The starting design is a nanobody that sits against the helices and adjoining loops of a peptide synthase sequence from Legionella quinlivanii, using all three CDRs and part of its framework. No experiments are involved: the structures and binding effects are all computed.

Target: MNTQQFNTLIADEEIPDGLIDSLQKCWLELFNSTSIDLNESFFHLGADSITVLKLLFRIQQQFGIRLVFRDIFENPTINLQAHLIKCKTHELS

Starting nanobody: QVQLVESGGGLVQAGGSLRLSCAASGFIDNILQMRWYRQAPGKEREWVAAILVPTGIIYYADSVKGRFTISRDNAKNTVYLQMNSLKPEDTAVYYCNVKVLIEPFDEEDYWGQGTQVTVSA

The two are predicted to dock like this:
């Protein structure tokens, strides 16, 4: 196994095409913004509990994944949430 | 209520191909995901592939990536699994699953009866 194959097996192939873009779109709409860094904290953007509820429902609508407040608190960035959504996609309801 | 009917299973030699179908009917207005699972004898059911219906995003388990292709026919509410380069370890009962939005924060899963896939060495 060469270094390039090893890197492919571990890192970038876990996130399906379009997941990060779709999640970023949800965040941009929630904050009425044109740009948000993928490692920016949801809470540093001025989110309150209503904002979290809106995000949770948008994630359910777009990805079919039911998250809770703790999930957003523990995974406050787009990158972290994308990985969480990917991991939960195969779970039985 | 949602009803799912799988078809297309059978016996095939290693290296061969099969195409599974799952037709969804009933109350299908708010489908969130369409998924395939499989269960080999004596093993736990495992996820194989999914389509996130509102976004079109597609996921595969690592064990089938590059060999299996999931697709959907919106007009017929049918999901397919094209299985190529089949291996004996792909032998299992394959189940279709549909996740439906009932209410905000309330979801329900529906399952088909399964279709047997057997891959001989």
């Amino acid at each position: 196994m060469n270094t390039q194959q090893f890197n492919t097996l571990i890192a970038d192939e876990e996130i399906p095409d379009g997941l990060i873009d779709s999640l970023q779109k949800c965040w941009l709409e929630l904050f009425n913004s044109t740009s948000i860094d993928l490692n920016e904290s949801f809470f540093h953007l001025g989110a309150d509990s209503i904002t979290v509820l809106k995000l949770l429902f948008r994630i359910q609508q777009q990805f079919g994944i039911r998250l809770v407040f703790r999930d957003i608190f523990e995974n406050p960035t787009i990158n972290l949430q994308a990985h969480l959504i990917k991991c939960k996609t195969h779970e039985l309801s | 209520q949602v009803q799912l009917v799988e078809s297309g299973g059978g016996l095939v030699q290693a290296g061969g191909s099969l195409r599974l179908s799952c037709a969804a009917s009933g109350f299908i207005d708010n489908i969130l995901q369409m998924r395939w699972y499989r269960q080999a004898p004596g093993k736990e059911r495992e996820w194989v592939a999914a389509i996130l219906v509102p976004t079109g995003i597609i996921y595969y388990a690592d064990s089938v990536k590059g060999r299996f292709t999931i697709s959907r026919d919106n007009a017929k509410n049918t999901v397919y699994l094209q299985m190529n380069s089949l291996k004996p370890e792909d032998t299992a009962v394959y189940y279709c699953n549909v996740k439906v939005l009932i209410e905000p924060f309330d979801e329900e899963d529906y399952w088909g009866q399964g279709t047997q896939v057997t891959v001989s060495a």

Numbering is sequential along each chain rather than an antibody scheme, and residues are the nanobody's unless labelled as the target's. CDR1 lies by target Q61 and G64, CDR2 covers target P16, L19, Q62 and F63, and CDR3 reaches target F57 and Q60. The framework meets the target's C-terminal tail.

The first candidate pairs T55D and Y59H in CDR2. T55 rests on target Q62, and Y59 on target P16, K86 and T89. The binder bearing both is predicted to badly underperform the starting design. No reliable pose emerges; added charge or a smaller ring could be responsible.

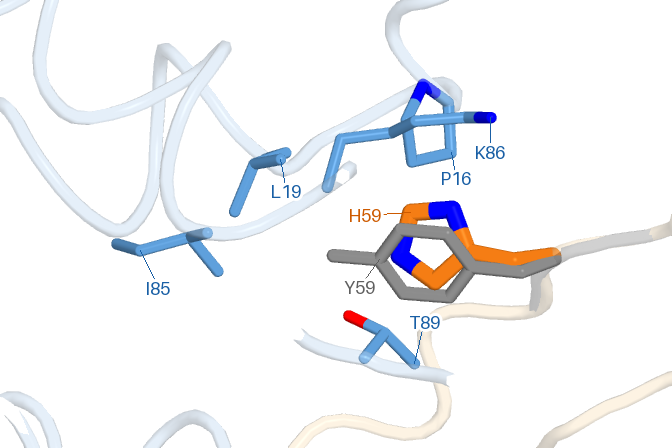
Y59H overlaid on the earlier pose, with the old side chain gray, the new one orange, and target residues including P16, K86 and T89 blue. Dashes in these pictures mark polar contacts in a single prediction; the text goes by what most predictions agree on, which may be fewer bonds.

L32G removes a CDR1 side chain that leans on target Q61 and G64. The variant is predicted to be less able to bind. Its placement becomes uncertain, suggesting the leucine helps seat this version of the nanobody.

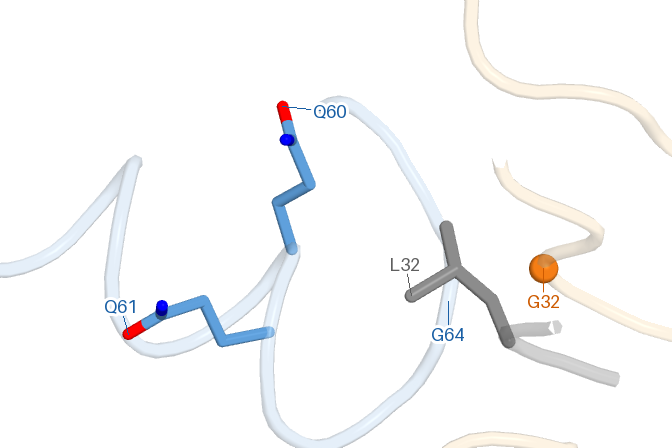
L32G beside target Q60, Q61 and G64.

L32Y puts an aromatic ring against those same target residues. Binding-wise, the variant is predicted to be severely impaired. It has no dependable pose, perhaps because tyrosine is too bulky here.

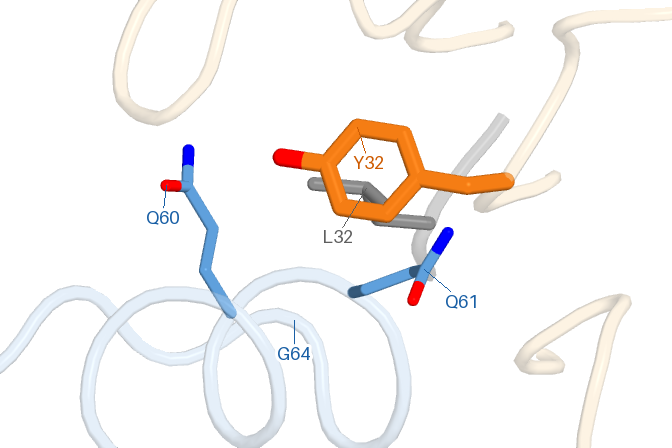
L32Y beside target Q60, Q61 and G64.

Q33V replaces a glutamine that hydrogen-bonds to the backbone of target F63 and G64. This binder is expected to underperform the starting design. Valine still touches target G64, but its side chain cannot hydrogen-bond, which probably explains the drop.

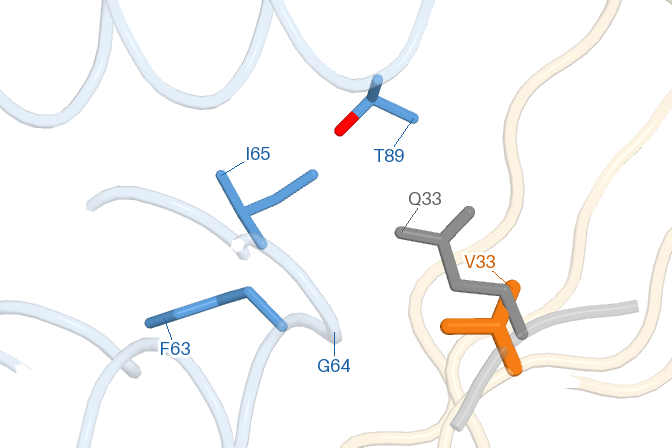
Q33V near target F63 and G64.

P104N and F105V change CDR3. P104 touches target F57, while F105 lies against target L53, L56 and F57 and bonds through its backbone to target Q60 and R66. The pair is predicted to leave the nanobody far less able to bind. No convincing pose results, and the blame could lie with losing proline's rigidity or adding a branched valine.

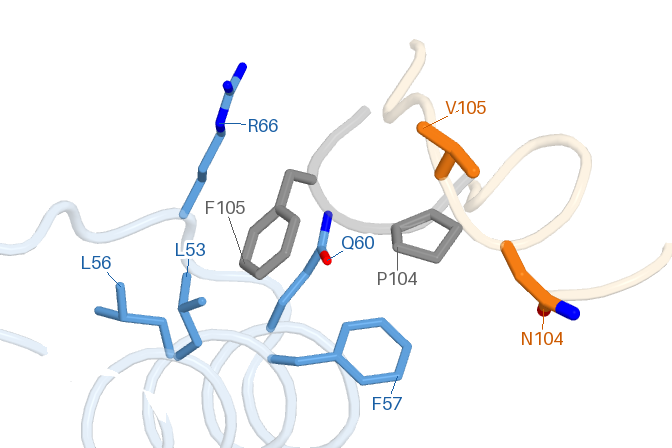
P104N and F105V overlaid on the earlier pose, near target F57, Q60 and R66.

Next come L52S, T55V, K99N and F105G together. L52 touches target F63, T55 touches target Q62, K99 grazes target G64 and S93, and F105 makes the contacts just described. Predicted binding is improved, making this the best design so far.

S52 adds a hydrogen bond to target F63's backbone, V55 touches both target Q62 and F63, and N99 only brushes target G64. G105 keeps the backbone bonds, so the ring appears dispensable here, although Q33 and R35 lose hydrogen bonds elsewhere. A better fit around target F63 may help, but no single mutation can take credit.

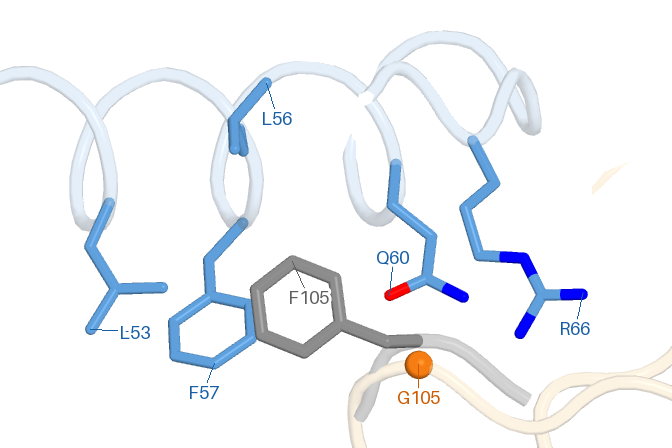
F105G near target L53, L56, F57, Q60 and R66.

S52E and V55L enlarge the residues just placed against target F63. The binder bearing them is predicted to fall far below the best design so far. It finds no clear pose, plausibly through crowding or a charge forced against the target's backbone.

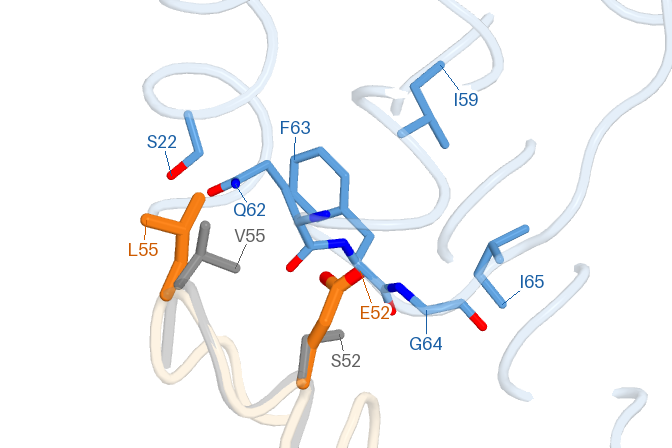
S52E and V55L overlaid on the earlier pose, near target Q62 and F63.

Another candidate combines L32P, R35L, I57G and G105D. L32 touches target Q61 and G64, R35 target L92, and I57 target P16, G18, L19 and F63, while G105 bonds to target Q60 and R66. The variant is expected to be much less able to bind. With no trustworthy pose and changes in every CDR, the cause is unclear.

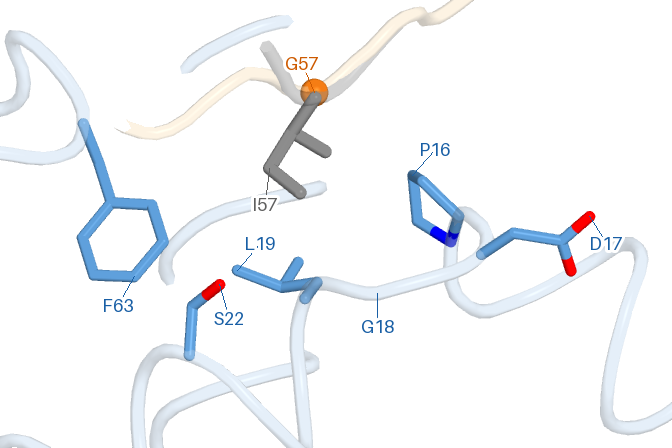
I57G overlaid on the earlier pose, near target P16, G18, L19 and F63.

P54K swaps a CDR2 proline that rests on target Q62. Binding-wise, the prediction is improved, and this becomes the best design so far. Lysine keeps that contact without forming a salt bridge, and W47 gains contact with target T89. The loop may settle better without proline, though the contacts give no clear explanation.

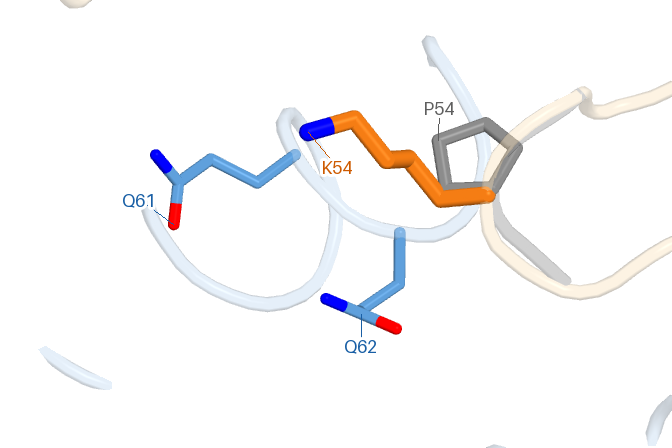
P54K beside target Q61 and Q62.

V55L is now paired with D106L. V55 sits on target Q62 and F63, and D106 skims target Q60 and R66. This binder is predicted to do far worse than the best design so far. The pose is unresolved, as with the earlier L55 candidate, hinting at limited room, though both carry a second mutation.

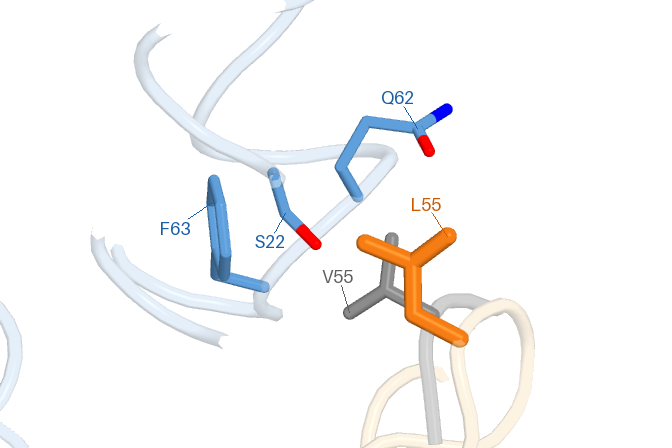
V55L overlaid on the earlier pose, near target S22, Q62 and F63.

S52T and E108Y alter the serine bonded to target F63 and a CDR3 residue with no lasting target contact. The variant is modelled as less able to bind. T52 bonds to target Q62's backbone instead, and Y108 stays unengaged. Threonine's extra methyl may disturb the serine's geometry, though E108Y could contribute.

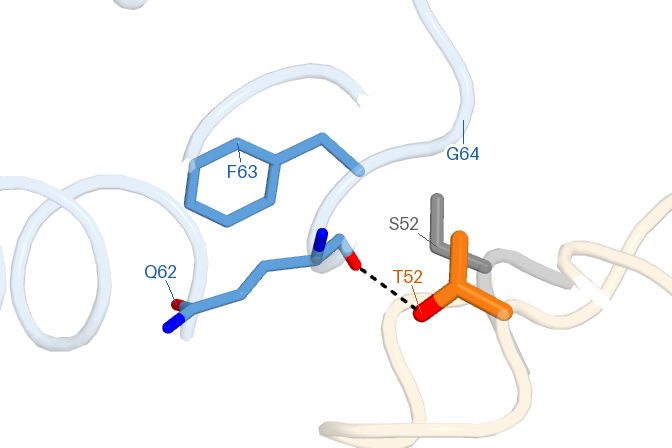
S52T near target Q62, F63 and G64.

I58A, Y59S, L101W and G105D arrive together. I58 grazes target P16, Y59 covers target P16 and T89, L101 touches target Q60, and G105 bonds to target Q60 and R66. Predicted binding is heavily impaired. No firm pose is found; losing the tyrosine ring and crowding CDR3 are both plausible causes.

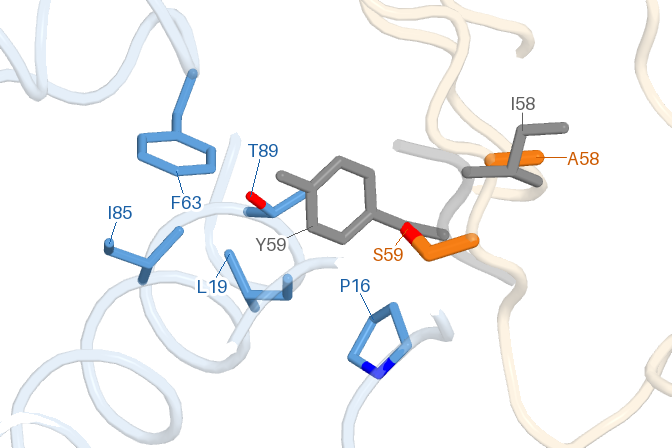
I58A and Y59S overlaid on the earlier pose, near target P16 and T89.

L32V and I57F change the leucine on target Q61 and G64 and the isoleucine on target G18, L19 and F63. The binder bearing them is expected to trail the best design so far by a wide margin. Its position is uncertain, possibly because the ring does not fit or valine's branching disturbs CDR1.

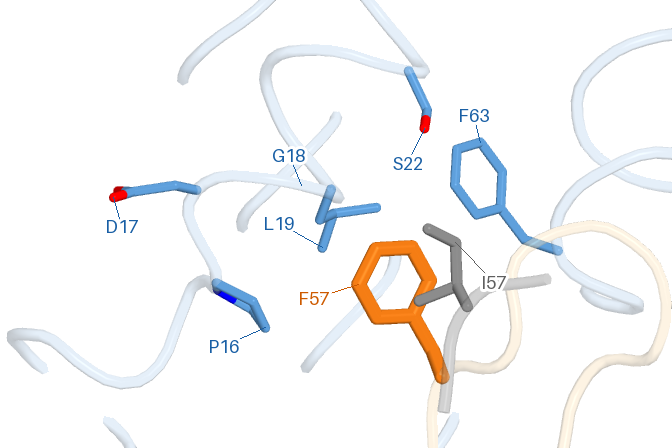
I57F overlaid on the earlier pose, near target G18, L19 and F63.

E107D shortens a CDR3 acid that hydrogen-bonds to target Q60. The variant is predicted to be better able to bind and becomes the best design so far. D107 keeps that bond and adds a salt bridge to target R66, so the shorter chain probably places its charge better. D106 gains a backbone bond to target Q60, while G105 loses its bond to target R66.

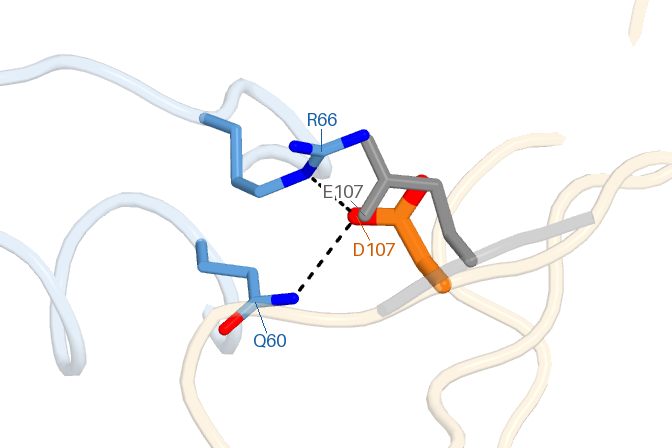
E107D with target Q60 and R66.

S52T returns with I57V. S52 bonds to target F63, and I57 now touches target P16, G18 and L19. Binding-wise, the variant is predicted to be impaired. V57 gives up target G18, and T52 lacks the backbone bond to target F63. Both T52 candidates lose that bond, making it a likely cause.

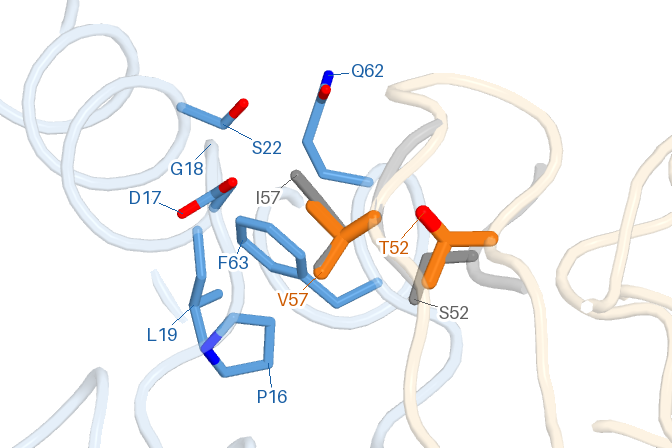
S52T and I57V near target P16, L19 and F63.

L32G and I57V trim the side chains on target Q61 and G64 and on target P16, G18 and L19. This binder is predicted to outperform the best design so far, and replaces it. G32 only grazes the target, V57 keeps target L19, and D107 loses its bond to target Q60.

However, Q33 now presses on target G64 and N99 bonds to that glycine's backbone, perhaps because removing leucine allows a closer approach. Both mutations appeared in weaker candidates earlier, so their value seems to depend on the surrounding sequence.

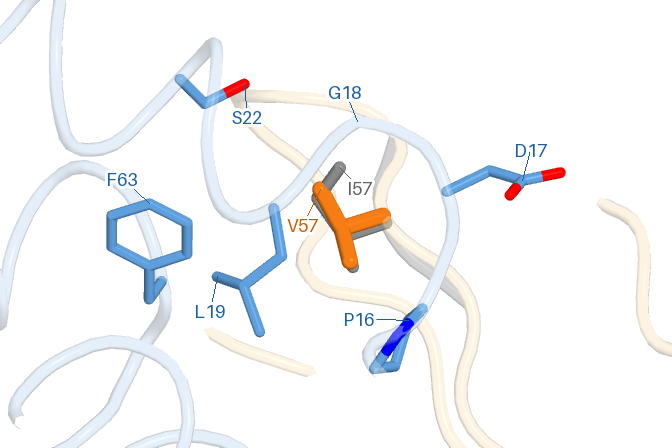
I57V near target P16, G18 and L19.

L101Q makes a CDR3 residue touching target Q60 and Q61 polar. The variant is expected to be about as able to bind, and is not kept. Q101 bonds to target Q60's backbone while N99 loses its bond to target G64, which may be an even trade.

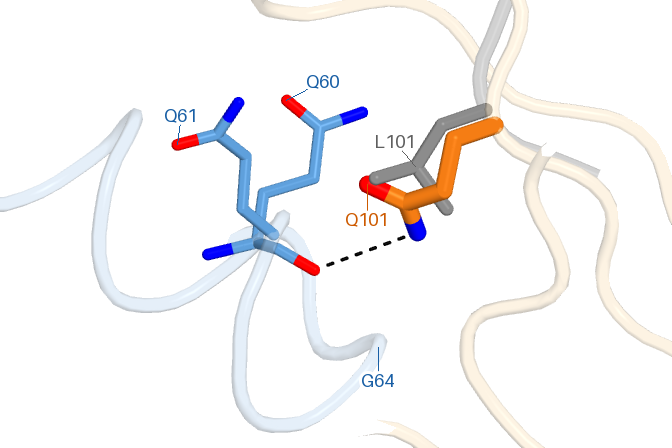
L101Q near target Q60, Q61 and G64.

The best design overall carries L32G, L52S, P54K, T55V, I57V, K99N, F105G and E107D. It has a confidently modelled interface and is predicted to bind far better than the start.

Final nanobody: QVQLVESGGGLVQAGGSLRLSCAASGFIDNIGQMRWYRQAPGKEREWVAAISVKVGVIYYADSVKGRFTISRDNAKNTVYLQMNSLKPEDTAVYYCNVNVLIEPGDDEDYWGQGTQVTVSA

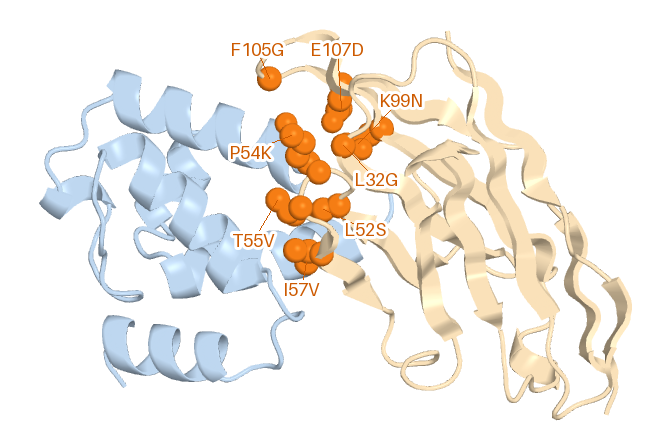
The final complex, with the target pale blue, the nanobody pale orange and mutated side chains as orange spheres.

The predictions favor polar side chains that reach the exposed backbone of target F63 and G64, namely Q33, S52 and N99. Around them, they favor compact hydrophobics: V55 on target S22, Q62 and F63, and V57 on target L19. K54 is preferred to proline, and G32 suits the final combination despite hurting the starting design.

In CDR3, the favored arrangement is P104 on target F57, backbone bonds from E103, G105 and D106 to target Q60, and a short acid at 107 for target R66. Position 101 accepts leucine or glutamine. Aromatic Y37, W47 and Y59 cover target L92, H90 and T89, and framework K65 pairs with target E14, though none of these is tested alone.

The predictions argue against tyrosine at 32 and valine at 33. More tentatively, since these come only in combinations, they disfavor anything larger than serine at 52, leucine or aspartate at 55, glycine or phenylalanine at 57, a smaller residue at 59, and valine or aspartate at 105.